Q: What chemical problem does this site pose?

A: The target, a FliG C-terminal domain-containing protein from Piscirickettsiaceae, presents greasy helix and strand surfaces beside a polar loop. A binder must cover the first while accommodating the second. All structures and binding outcomes here are computed, not measured.

Q: The target sequence is: MRGLVGSFSFSCCGIMHIGKRIACLWVKGCVMKVGIKKVHEDEWWVEAGCAIIRLNYFQVELLNIVLKQAVSLEEGGRYDLLKGFVQLSQKLKLLSDEDLQLLLRQIDDRDLGHLLRVLDDEVLKARILRNVGPLVAKQLKQDLEQDAPLDEEVVKRSIERIMRRAFELEGQGKIEFQTEVTEYI

The starting binder, a 68-residue minibinder, is: QKSKLTAKKALEVAKQFEGSVLGGVVAILLLQIYRAQHAEEEEESEEEREAVEELEEFAMEEFLRAAQ

Binder Ala66 and Ala67, in helix 3, touch target Ile53 and Ala51 respectively. Is the Ala66→Leu/Ala67→Gly candidate predicted to bind more strongly or more weakly?

A: Neither; it is predicted to bind equivalently, so the starting design remains the current lead. Leu66 keeps the same partner and Gly67 loses its own, so the extra bulk finds nothing new.

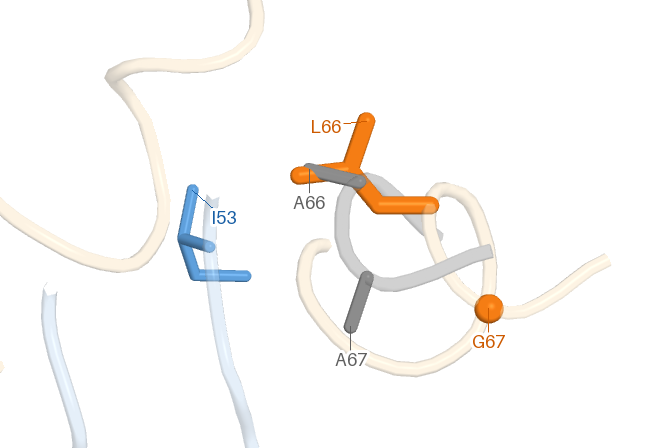
Ala66→Leu/Ala67→Gly near target Ile53, with the old binder laid onto the new pose; old side chains are gray, new ones orange and target residues blue. Each close-up shows one of several predicted models, with close polar atoms joined by dashes; the text goes by what most predictions agree on, which may be fewer bonds.

Q: In binder helix 2, Gln32 hydrogen-bonds to the backbone of target Met32, which binder Arg35 only grazes. True or false: Gln32→Glu/Arg35→Leu would outperform the current lead.

A: False, the two are predicted to tie, and the lead stays. Glu32 cannot donate that bond and just brushes target Val34, while Leu35 has no lasting partner. The bond appears dispensable.

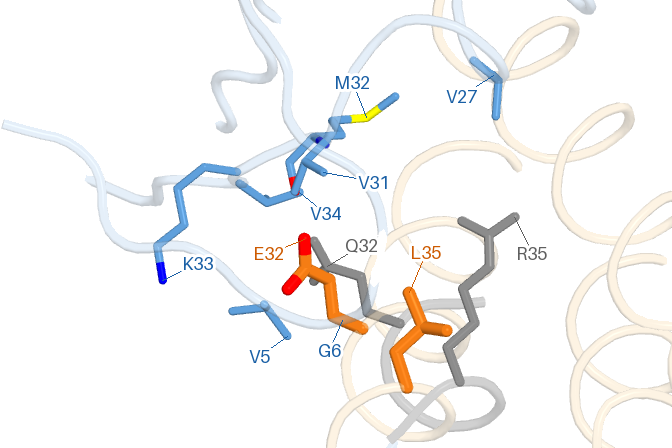
Gln32→Glu/Arg35→Leu near target Met32, Lys33 and Val34.

Q: Binder Glu53, in helix 3, has no persistent target contact. Does Glu53→Gln strengthen the hold?

A: No, predicted binding stays roughly level, and the mutation is dropped. Gln53 also stays clear of the target, so the lost charge probably matters little.

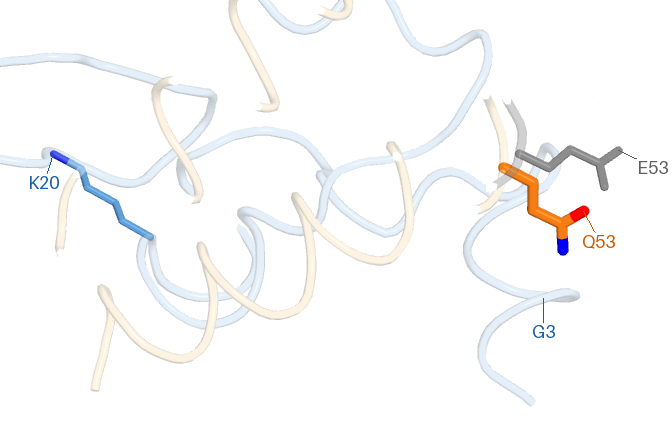
Glu53→Gln with target Gly3 and Lys20.

Q: Were that same uninvolved residue shortened by Glu53→Ser, how would the binder fare?

A: Likely on par with the current lead, which stays. Ser53 finds no partner either, suggesting that size matters as little as charge here.

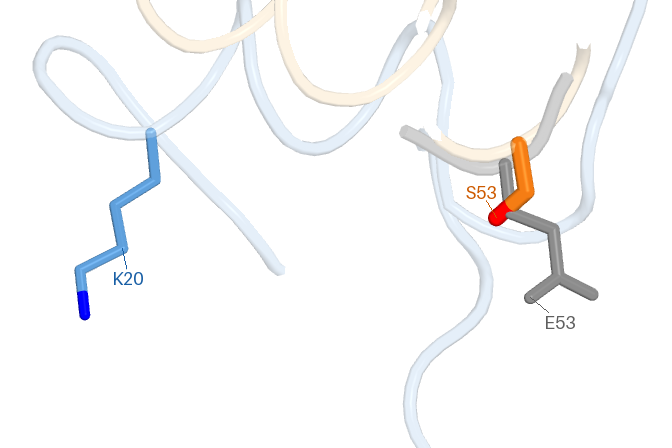
Glu53→Ser with target Lys20.

Q: Binder Ile28, in helix 2, rests against target Trp26 and Val34. Does Ile28→Leu make a stronger or weaker binder?

A: A stronger one, by prediction, and it becomes the current lead. Leu28 keeps target Val34 and trades Trp26 for Met32. Elsewhere, binder Ser3 gains hydrogen bonds to the target loop and binder Glu12 forms a salt bridge with target Arg78, though binder Phe63 loses contacts. Leucine branches farther from the backbone and may seat the helix differently.

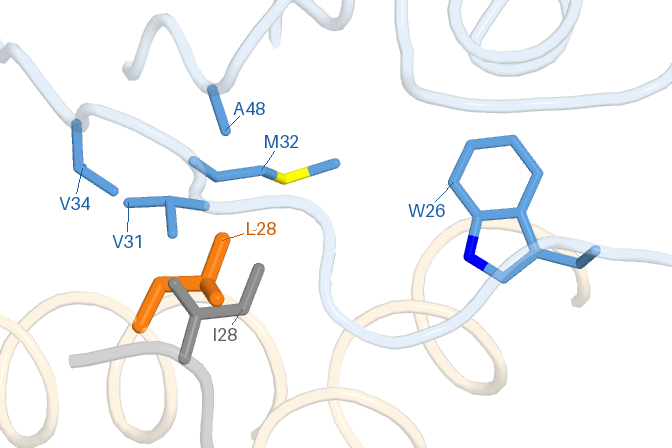
Ile28→Leu among target Trp26, Met32 and Val34.

Q: Binder Val13, in helix 1, sits against target Ala70 and Tyr79. True or false: Val13→Leu would outperform the current lead.

A: False, it is predicted to underperform badly and is discarded. Leu13 additionally reaches target Val66, but the binder shifts and its Leu30 loses target Ala70. The space probably suits a compact side chain.

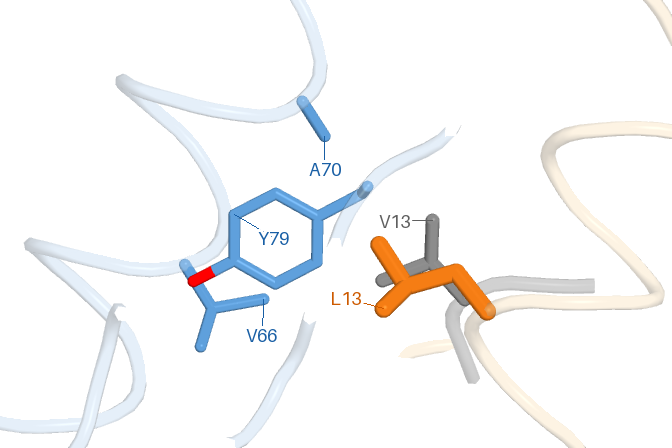
Val13→Leu beside target Val66, Ala70 and Tyr79.

Q: Binder Phe17, in helix 1, touches target Leu62, Val66 and Leu81, while binder Leu64, in helix 3, has no regular partner. Does Phe17→Val/Leu64→Phe strengthen the hold?

A: No, predicted binding weakens, so the lead stays. The pose moves, Val17 retains only target Leu81, and Phe64 meets target Ala51. Losing the ring's hydrophobic coverage at 17 is a plausible cause, though neither mutation is isolated.

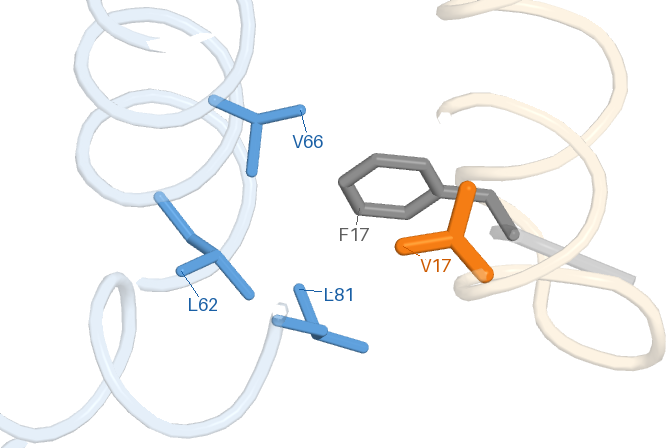
Phe17→Val with target Leu62, Val66 and Leu81.

Q: Binder Gln16, in helix 1, lies against target Tyr79 and Leu81 and hydrogen-bonds to their backbone. Binder Leu28 touches target Met32 and Val34. How would Gln16→Ser/Leu28→Ala fare?

A: Likely worse than the current lead, so it is set aside. Ser16 keeps both neighbors without the hydrogen bonds, and Ala28 scarcely reaches target Val34. Either shortening could be responsible.

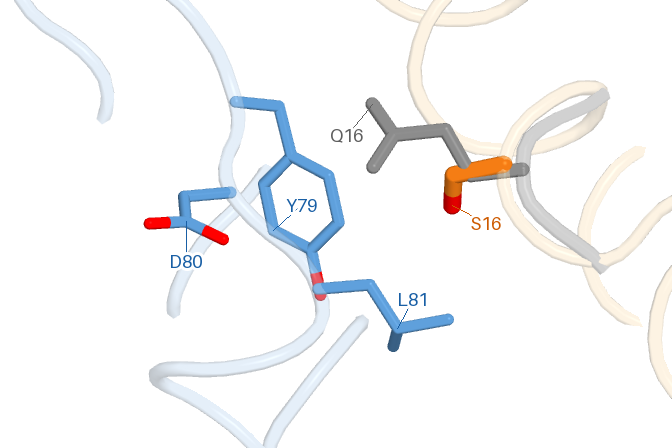
Gln16→Ser with target Tyr79, Asp80 and Leu81.

Q: Binder Lys9, in helix 1, touches target Leu73 and hydrogen-bonds to the backbone of target Gly77. Is the Lys9→Asn candidate stronger or weaker?

A: It is predicted to be stronger and becomes the current lead. Asn9 hydrogen-bonds to the backbone of target Leu73, Glu74 and Gly76. The pose shifts, with binder Ser3 losing its loop bonds and binder Glu12 gaining one to the backbone of target Tyr79. A short amide, able to donate and accept, probably matches this loop better than a flexible lysine.

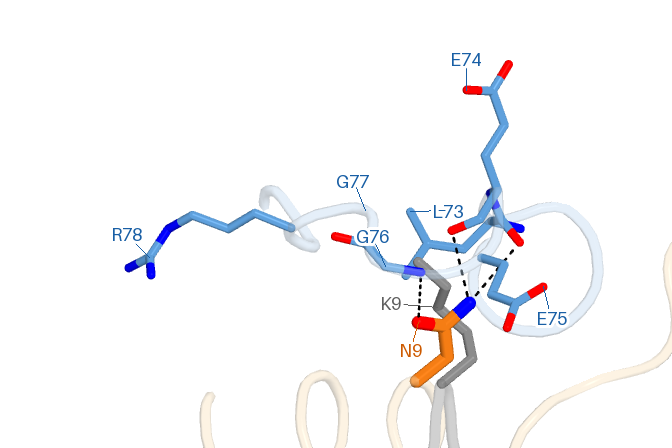
Lys9→Asn beside the target loop from Leu73 to Arg78.

Q: Binder Leu31, in helix 2, makes no lasting target contact. True or false: Leu31→Tyr would outperform the current lead.

A: False, a tie is predicted, and the lead stays. Tyr31 does not engage the target either, and the contact changes elsewhere bring no net benefit.

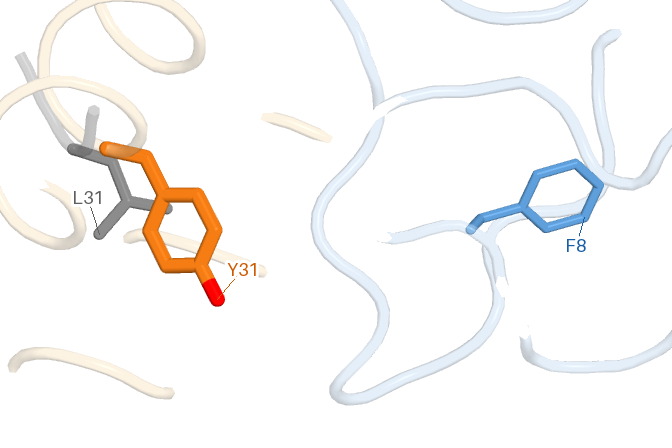
Leu31→Tyr with target Phe8.

Q: Binder Phe63, in helix 3, touches target Trp26, Val46, Ala48, Ala51 and Ile53, whereas binder Leu31 lacks a partner. Does Leu31→Lys/Phe63→Leu strengthen the hold?

A: No, predicted binding stays about the same, and neither mutation is kept. Lys31 remains unengaged, Leu63 retains only target Ile53, and binder Ala66 and Ala67 lose contact as the pose shifts. The contacts don't explain why this costs so little.

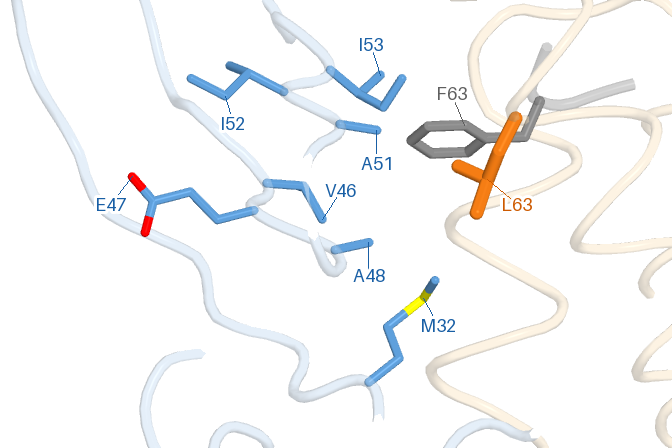
Phe63→Leu near target Val46, Ala48, Ala51 and Ile53.

Q: Binder Val25, in helix 2, nestles among target Val46, Ile53 and Leu63. How would Val25→Phe fare?

A: Likely far worse than the current lead, so it is discarded. No reliable bound arrangement emerges, leaving its contacts unknown. The ring is presumably too large for the space valine fills.

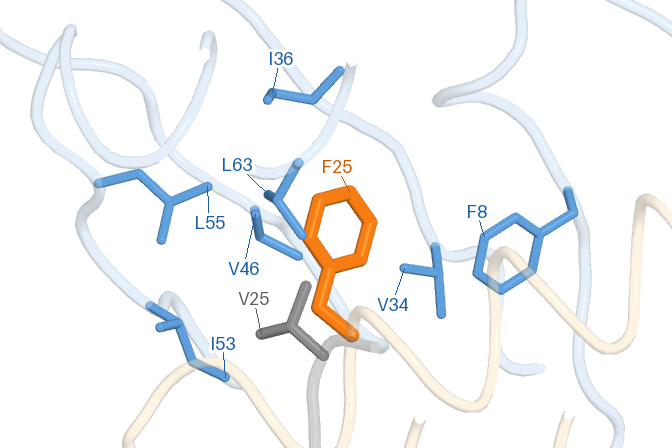
Val25→Phe with target Val46, Ile53, Leu55 and Leu63.

Q: Binder Ser3, in the opening loop, now only skims target Val71, and binder Leu28 touches target Met32 and Val34. Is Ser3→Arg/Leu28→Ile stronger or weaker?

A: Neither; predicted binding is equivalent, and the lead stays. Arg3 hydrogen-bonds to the backbone of target Ser72 and leans on target Glu74, while Ile28 swaps target Met32 for Trp26 again. Arginine might offset the loss of leucine, or both may matter little in this pose.

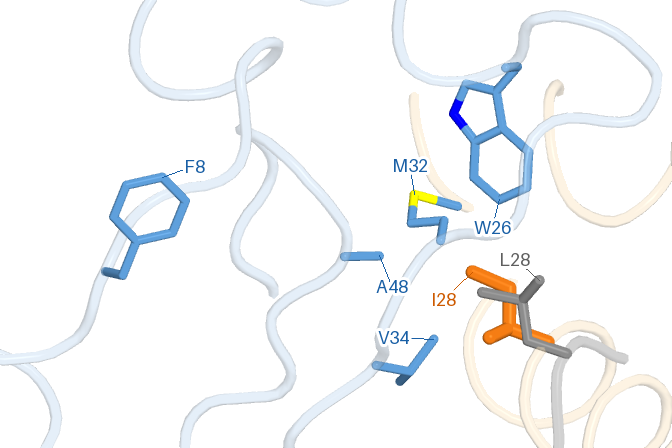
Leu28→Ile among target Trp26, Met32 and Val34.

Q: Binder Arg35, in helix 2, has no persistent partner in the current lead. True or false: Arg35→Trp would outperform it.

A: False, they are predicted to tie, so arginine stays. Trp35 settles against nothing on the target, which probably leaves its large ring with little to offer.

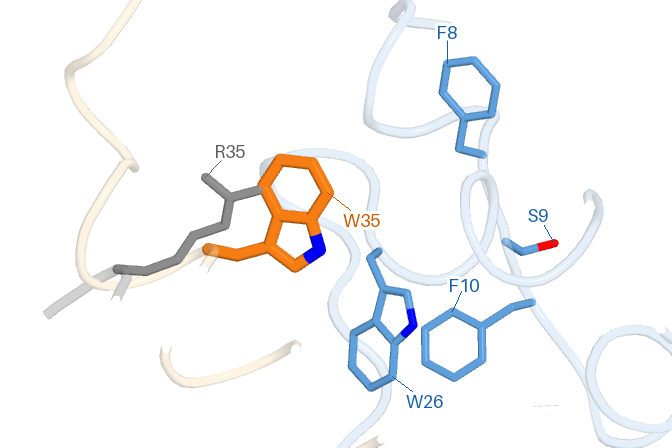
Arg35→Trp with target Phe8, Phe10 and Trp26.

Q: Binder Leu29, in helix 2, touches target Leu63 and Leu67, and binder Ser3 skims target Val71. Does Ser3→Arg/Leu29→Phe strengthen the hold?

A: Yes, predicted binding strengthens, and this becomes the current lead. Arg3 rests on target Glu74. Phe29 keeps both target leucines and adds target Val34, Gly35 and Ile36, spanning helix and strand. That broader hydrophobic coverage is a plausible reason, but neither mutation appears alone, so the credit stays with the pair.

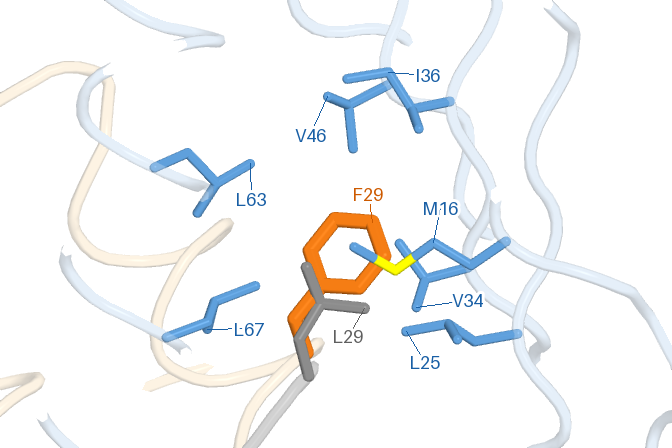
Leu29→Phe among target Val34, Ile36, Leu63 and Leu67.

Q: Which design comes out best overall?

A: That candidate, carrying Ser3→Arg/Lys9→Asn/Ile28→Leu/Leu29→Phe. Its interface is modelled with confidence, and it is predicted to bind far better than the starting design.

Its sequence is: QKRKLTAKNALEVAKQFEGSVLGGVVALFLLQIYRAQHAEEEEESEEEREAVEELEEFAMEEFLRAAQ

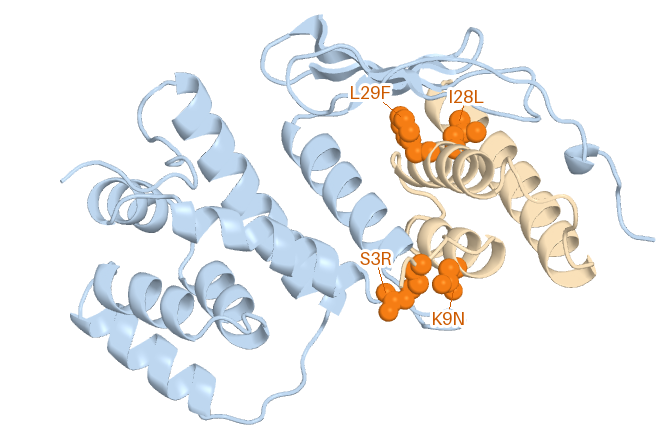
The final complex, with the target pale blue, the binder pale orange and side chains that differ from the start as orange spheres.

Q: What does this target want from a binder?

A: The predictions favor hydrophobic side chains sized to each space. On the binder, that means compact valines at 13 and 25, leucine at 28 against target Val34, and probably phenylalanines at 17 and 29 against the target's helical face. For the target loop, they favor a short amide at binder position 9 to hydrogen-bond with the backbone. Binder Gln16 seems worth keeping, while the separate value of binder Arg3 is unresolved.

The predictions disfavor enlarging binder positions 13 or 25, shrinking 16 and 28 together, and pairing a smaller 17 with a larger 64. The mutations tried at binder positions 31, 32, 35, 53, 63, 66 and 67 bring no predicted gain.